# Mutating a minibinder against an Alcaligenaceae response regulator

The target was a response regulator transcription factor from Alcaligenaceae.

Target sequence: MQKTPVLLVSRDSALRQHWLGIENEVYEIDQAQSIIQARQWAEKHPNGLMLIDIALVDFSGTYWQQLLAHPTVHSLVGSLSPSDPEGQEMLVAGAKAYFHAYSPTSVIDTMLQQVHGGNIWVGQSLLSRLLSQVSAKLSEAAPEPATAWQQGLTPREIEVAQRAALGHPNALIAVDLGITERTVRAHLSAVFEKLGVADRLMLALKVHGVG

Starting binder: MRLTAAQQRRLLRFRDSMLSYLERQEPGSDHVVIERDERRIFRFILRILQEIRRADAAARRRR

Computed backbone of the complex, before any changes:
């Protein structure tokens, strides 16, 4: 089995020494001290992995963006002072991970294995921030009263729609309301028609006040 | 700035997908792994959020 190429990219020799702690028979490790060296390395190592010190990122230039967006080489960006806005920016640019540069080497190794498998490593705080941004935009899109969607629906249709919008499967709705699944489907069909929505996802938007 | 119906559908699907990932995580974990099948959707939503922020900033400058 061929070793996985890994490049450690930083001007900070202490940081590169910390990252070298991942060394084992799985990795073929190289070092670089500039984005230019990293780009040259990436041209020679398709499907390689790079640990990039964010201190090398020059936000006024475009070379780092081209590196992070590389089609076959995956970049993992480390920071000594991580922040969620910075992490979001790195992920938008194409990074597959954003992490504290001095994370334990066992964590970095797990992260490398996940990214090598084609996955993206996201901090839970950053994901929560993204969810908050989505929720805020969904709320702004629907300034209607919380019950406006109920106009024109029968009481039974409202009860079915509310539960469907919470993600309850038809079988649970049927048991909860003391009716059959066939009756639940009939109510949902009527709800979809009356509200002008195509599916349960759009129904959830209407019920939760997002449009 | 109001979202289009298409943008709303994409944001809701993103929210549901991310809530599912958070629910599957071990208690005390500090990260989530977005699997290969969903990484393109994840990056696309990040771009949409960034573009919305830029549009909102542009609208504020016209004040």

Every structure and binding outcome here was predicted, and nothing was measured.

## Step 1: p.Leu3Ile + p.Gln8Arg

Binder Leu3, in the N-terminal loop, lay against target Lys137, while Gln8 in helix 1 grazed target Leu138 and Ala141. Much tighter binding was computed for the pair, which became the running best.

The pose shifted. Ile3 brushed target Leu138, and Arg8 lay along that residue and hydrogen-bonded to its backbone. Binder Arg15 also gained a hydrogen bond to target Ser135. These bonds may have anchored helix 1, although neither mutation was tested alone.

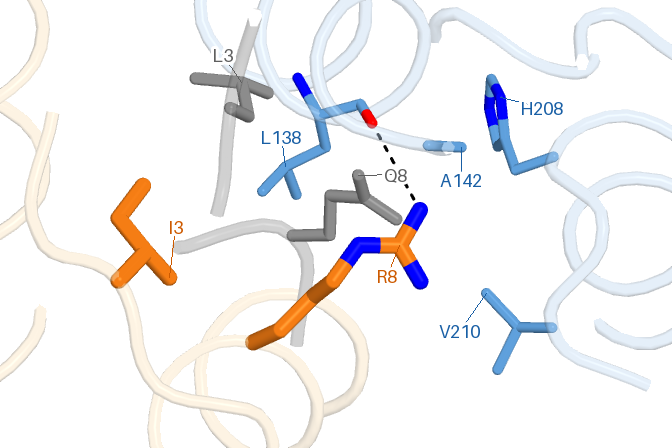
The p.Leu3Ile + p.Gln8Arg mutations with target Leu138, Ala142, His208 and Val210, with old side chains gray, new ones orange and target residues blue. In every panel, a dashed line is a polar contact in that particular model; the discussion ignores those that don't recur across predictions.

## Step 2: p.Arg15Tyr + p.Ile48Leu

Binder Arg15 in helix 1 touched target Leu131 and hydrogen-bonded to Ser135; Ile48 in helix 2 touched target Val134. The predicted interaction suffered, and the pair was discarded.

In a shifted pose, Tyr15 met target Leu131 and Val134 but lacked the hydrogen bond, and Leu48 made no lasting contact. Either loss could have been responsible.

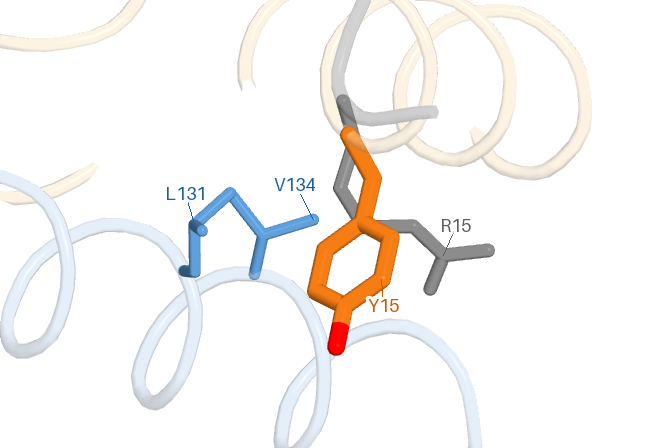
The p.Arg15Tyr mutation with target Leu131 and Val134.

## Step 3: p.Leu22Met

Binder Leu22 in helix 1 rested against target Gln124, Leu127 and Ser128. With methionine there, binding rose in the model, and this variant became the running best.

Met22 retained target Gln124 and Leu127 but no longer touched Ser128. The contacts did not explain the gain; perhaps the flexible, unbranched side chain fitted more comfortably.

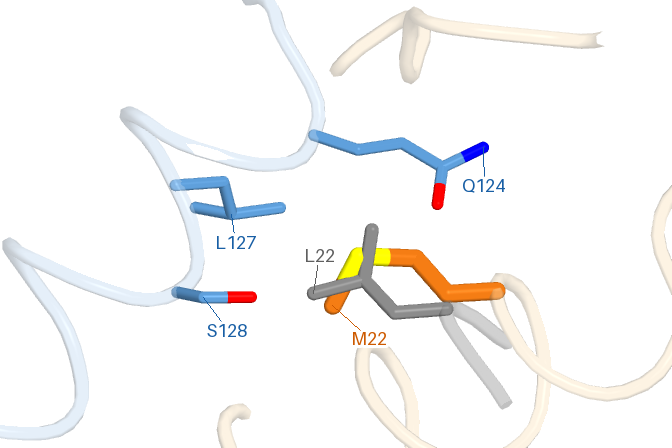
The p.Leu22Met mutation with target Gln124, Leu127 and Ser128.

## Step 4: p.Ile3Leu + p.Ile34Leu

Binder Ile3 touched target Leu138 and shared a backbone hydrogen bond with Glu144. Ile34, in the binder's strand, met target Ile120 through both backbone and side chain. The pair was predicted to bind far less well than the running best and was dropped.

Leu3 returned to target Lys137. Leu34 kept its backbone bond, but its side chain moved to target Val122, and binder Arg36 lost hydrogen bonds to target Gly117 and Asn119. Beta-branched isoleucine may have suited the strand better, though the simultaneous reversion at position 3 could also have mattered.

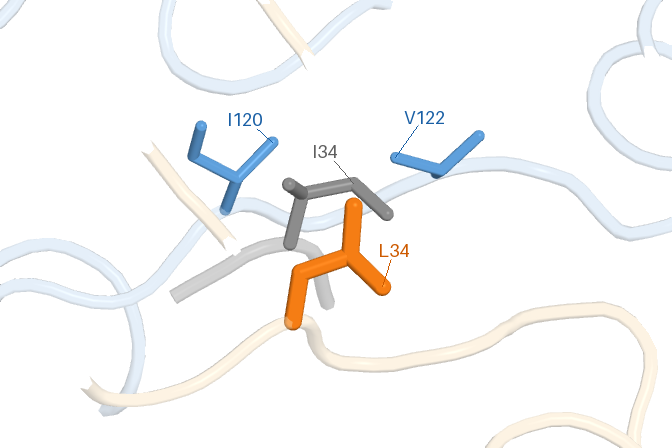
The p.Ile34Leu mutation with target Ile120 and Val122.

## Step 5: p.Met22Arg

Binder Met22 lay against target Gln124 and Leu127. When modeled, arginine appeared to impair binding severely, so methionine stayed.

Arg22 hydrogen-bonded to target Gln124 and still touched Leu127, but binder Arg15 lost its bond to target Ser135. Since leucine and methionine both fared better, a charge was probably unwelcome beside this hydrophobic patch.

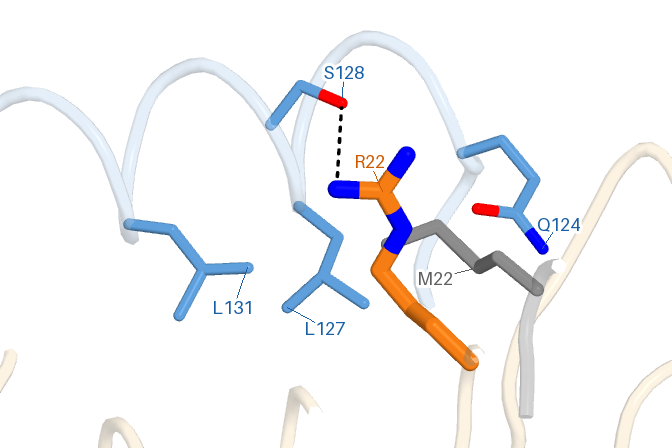
The p.Met22Arg mutation with target Gln124, Leu127, Ser128 and Leu131.

## Step 6: p.Arg10Lys + p.Arg36Leu

Binder Arg10 in helix 1 had no persistent target contact. Arg36, at the start of helix 2, hydrogen-bonded to the backbone of target Gly117 and, through its own backbone, to Asn119. The predicted verdict was a greatly impaired binder, which was set aside.

No reliable pose emerged. Leucine cannot donate a side-chain hydrogen bond to the target loop, making position 36 the likelier cause, but the mutations were not separated.

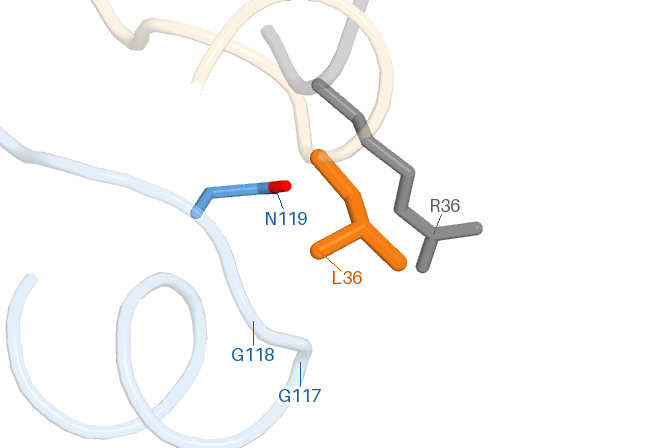
The p.Arg36Leu mutation with target Gly117, Gly118 and Asn119.

## Step 7: p.Ile45Met

Binder Ile45 in helix 2 touched target Val134. Tighter binding was computed for the methionine variant, which became the running best.

Met45 reached both target Leu130 and Val134. Its longer side chain presumably covered more of this hydrophobic helix face, outweighing the loss of the backbone bond between binder Ile3 and target Glu144.

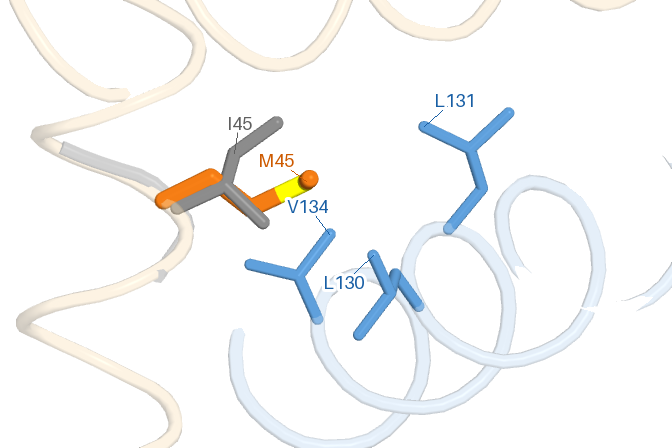
The p.Ile45Met mutation with target Leu130, Leu131 and Val134.

## Step 8: p.Val33Ile

Binder Val33, in the strand, contacted target Gln114 and Asn119. The predicted interaction was essentially unaffected, and valine was retained.

Ile33 added a contact with target Trp121. Both residues are beta-branched and suit a strand, and the extra methyl group apparently contributed little.

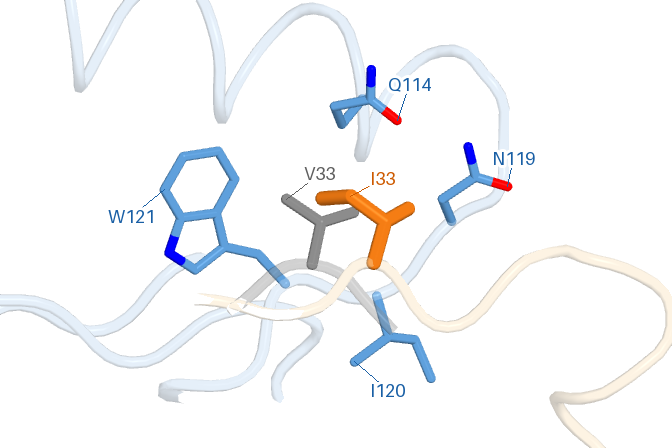
The p.Val33Ile mutation with target Gln114, Asn119, Ile120 and Trp121.

## Step 9: p.Phe42Asp + p.Leu49Val

In helix 2, binder Phe42 sat against target Ile120, Val122 and Leu130, and Leu49 against target Leu130, Gln133 and Val134. Modeled binding dropped steeply, and the pair was rejected.

The binder could not be placed with confidence. Aspartate would put a charge into a hydrophobic cluster, while valine is shorter than leucine and less suited to helices. Either or both could have disrupted the interface.

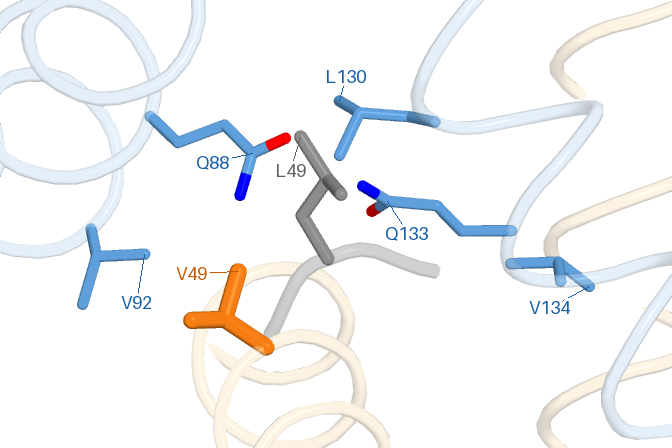
The p.Leu49Val mutation with target Gln88, Val92, Leu130, Gln133 and Val134.

## Step 10: p.Leu46Ala

Binder Leu46 in helix 2 nestled among target Leu91, Val92 and Leu130. For predicted binding, the alanine variant was far inferior to the running best and was not kept.

Ala46 only skimmed target Val92. Binder Met45 also lost target Val134, and binder Arg15 its bond to target Ser135. The truncation probably left a hydrophobic hollow unfilled and unsettled both helices.

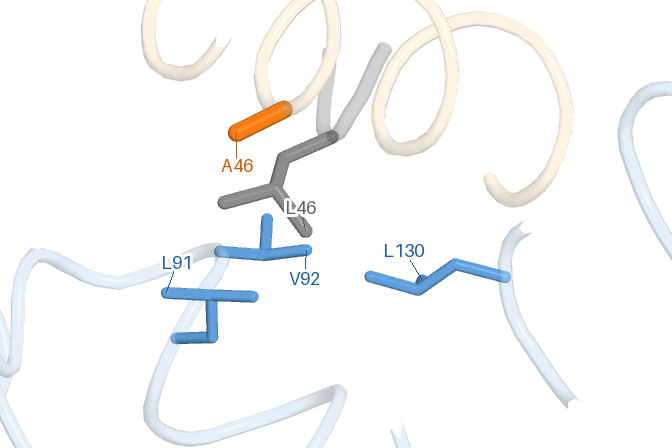
The p.Leu46Ala mutation with target Leu91, Val92 and Leu130.

## Step 11: p.Arg53Lys

Binder Arg53 in helix 2 made glancing contact with target Gln88. Lysine appeared to leave modeled binding about where it was, so arginine remained.

Lys53 found no consistent partner. The charge was preserved, and the lost contact was probably too marginal to matter.

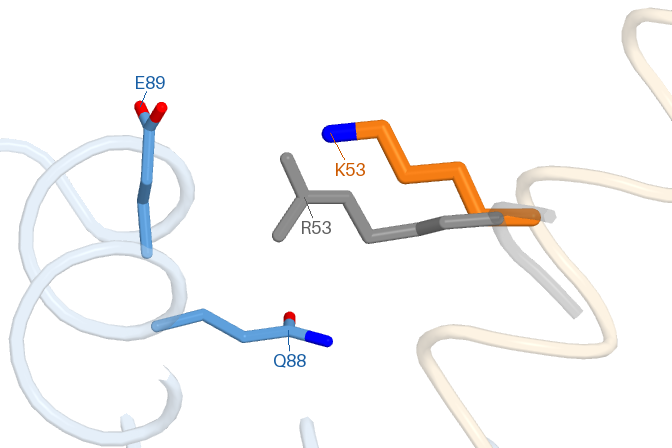
The p.Arg53Lys mutation with target Gln88 and Glu89.

## Step 12: p.Val32Ala

Binder Val32, in the strand, shared a backbone hydrogen bond with target Val122 and touched Leu127. The prediction was a much poorer binder, and the mutation was discarded.

Ala32 kept the backbone bond but lost target Leu127, and the pose shifted. Strand pairing alone therefore seemed insufficient: valine probably supplied both hydrophobic contact and a stronger preference for an extended backbone.

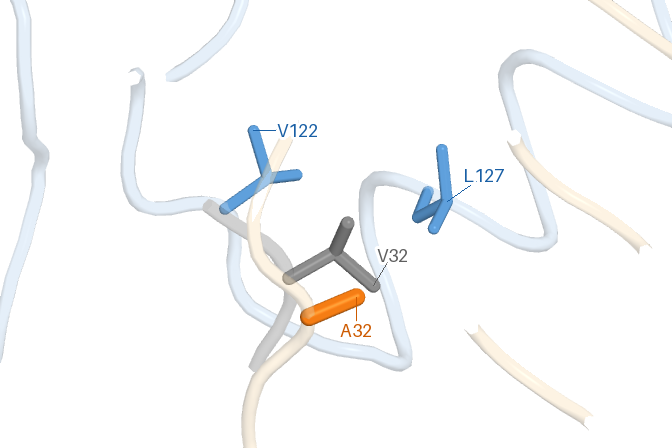
The p.Val32Ala mutation with target Val122 and Leu127.

## Step 13: p.Glu35Tyr

Binder Glu35, in the loop after the strand, lightly touched target Asn119. Computed binding was virtually unaltered with tyrosine, and the running best stood.

Tyr35 made fuller contact with target Asn119, but laying a ring against this polar loop residue apparently offered little.

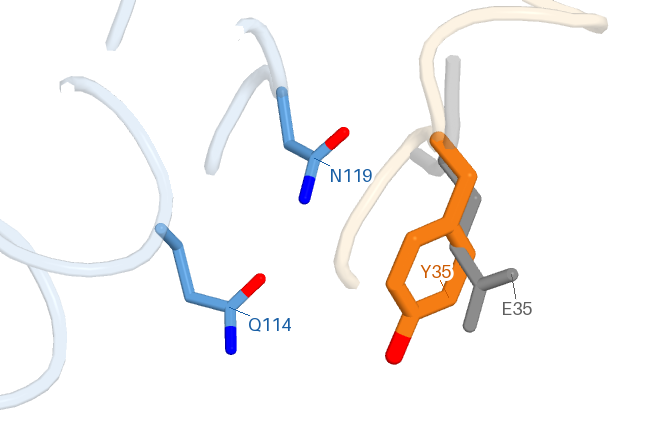
The p.Glu35Tyr mutation with target Gln114 and Asn119.

## Step 14: p.Ile3Thr

Binder Ile3 lay against target Leu138. The modeled interaction suffered with threonine, so isoleucine was kept.

Thr3 had no stable target contact. Although also beta-branched, threonine is smaller and more polar, and was probably a poorer partner for the target's leucine.

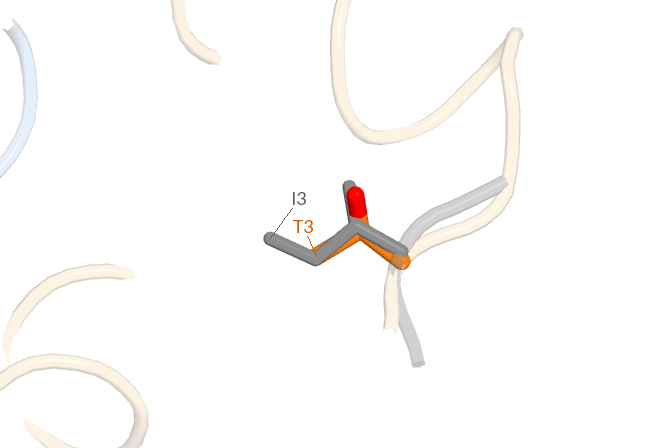
The p.Ile3Thr mutation, with no target residue near enough to be drawn.

## Step 15: p.His31Tyr + p.Gln50Glu

Binder His31 in the strand touched target Trp121, and Gln50 in helix 2 touched target Val92. Binding held roughly steady in the model, and the pair was not adopted.

Both contacts persisted, and binder Val33 also reached target Trp121. Keeping a ring at position 31 and a similar length at position 50 may have sufficed, although offsetting effects could not be excluded.

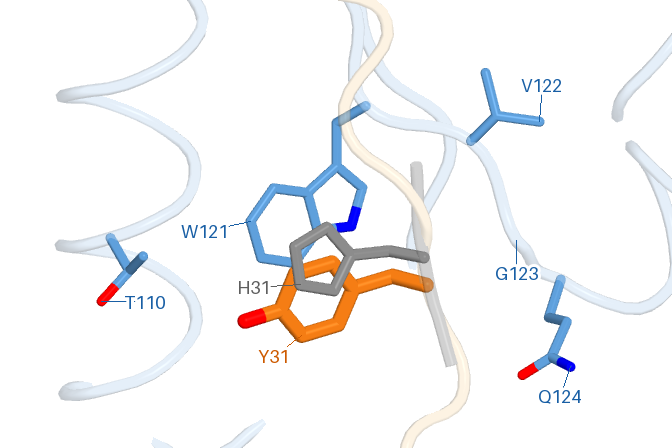
The p.His31Tyr mutation with target Thr110, Trp121, Val122, Gly123 and Gln124.

## Step 16: p.Ile52Thr

Binder Ile52 in helix 2 rested against target Lys137. In predicted binding, the threonine variant was on par with the running best and did not replace it.

Thr52 only brushed the target lysine, suggesting that this peripheral contact carried little weight.

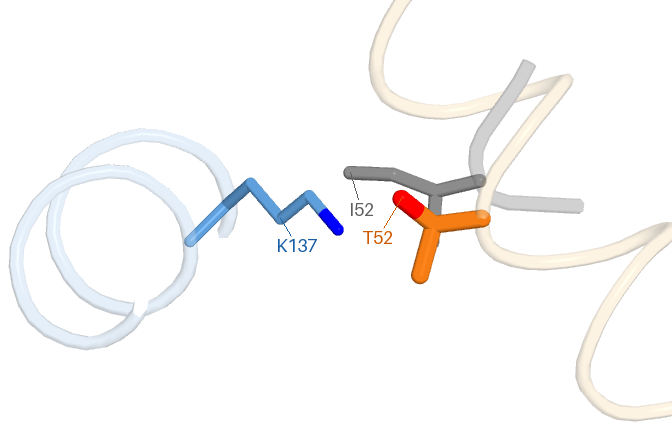
The p.Ile52Thr mutation with target Lys137.

## Step 17: p.Ser29Thr

Binder Ser29, in the loop before the strand, scarcely met target Gln124. Threonine appeared to make little difference to modeled binding, and serine stayed.

Thr29 touched the same glutamine just as lightly, so its added methyl group seemed to find no use.

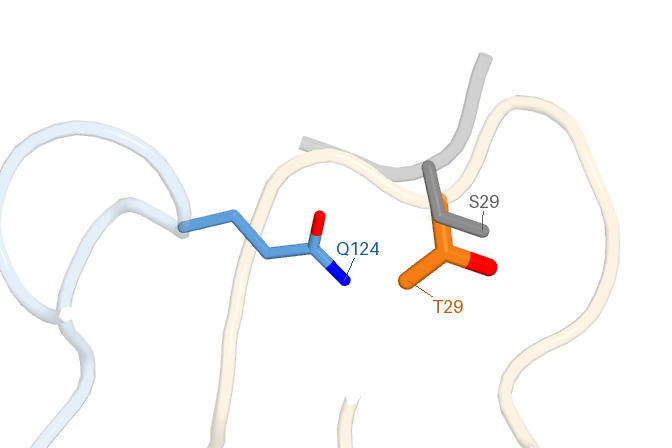
The p.Ser29Thr mutation with target Gln124.

## The final design and what the target favored

The best design carried p.Leu3Ile + p.Gln8Arg + p.Leu22Met + p.Ile45Met. It had a confidently modeled interface and was predicted to bind far better than the starting binder.

Final binder: MRITAAQRRRLLRFRDSMLSYMERQEPGSDHVVIERDERRIFRFMLRILQEIRRADAAARRRR

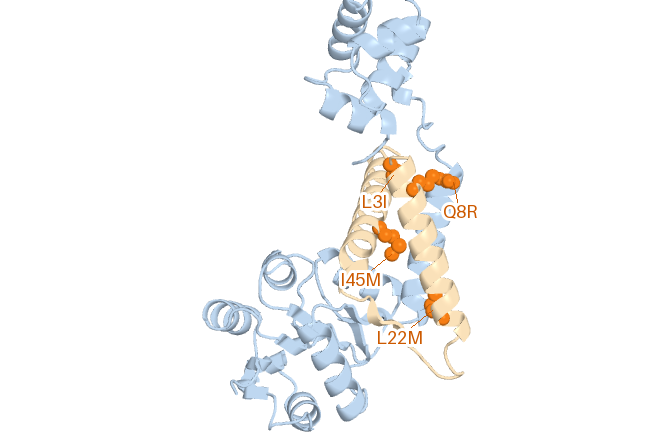
The whole final complex, with the target pale blue, the binder pale orange and side chains that differ from the start as orange spheres.

The predictions favored a binder strand paired with target Ile120 and Val122, together with two helices covering the hydrophobic surface formed by target Leu91, Val92, Leu127, Leu130, Leu131, Val134 and Leu138. On the binder, single mutations supported isoleucine over threonine at position 3, methionine at 22 and 45, valine at 32 and leucine at 46. Paired mutations suggested, less certainly, keeping hydrophobic Ile34, Phe42, Ile48 and Leu49, along with Arg8, Arg15 and Arg36, which could hydrogen-bond at the margins.

Binder positions 29, 31, 33, 35, 50, 52 and 53 tolerated the replacements tried, without clear predicted gain. The changes to avoid, according to the predictions, were shrinking the hydrophobic anchors, placing charge against the nonpolar surface and, probably, removing the bordering arginines.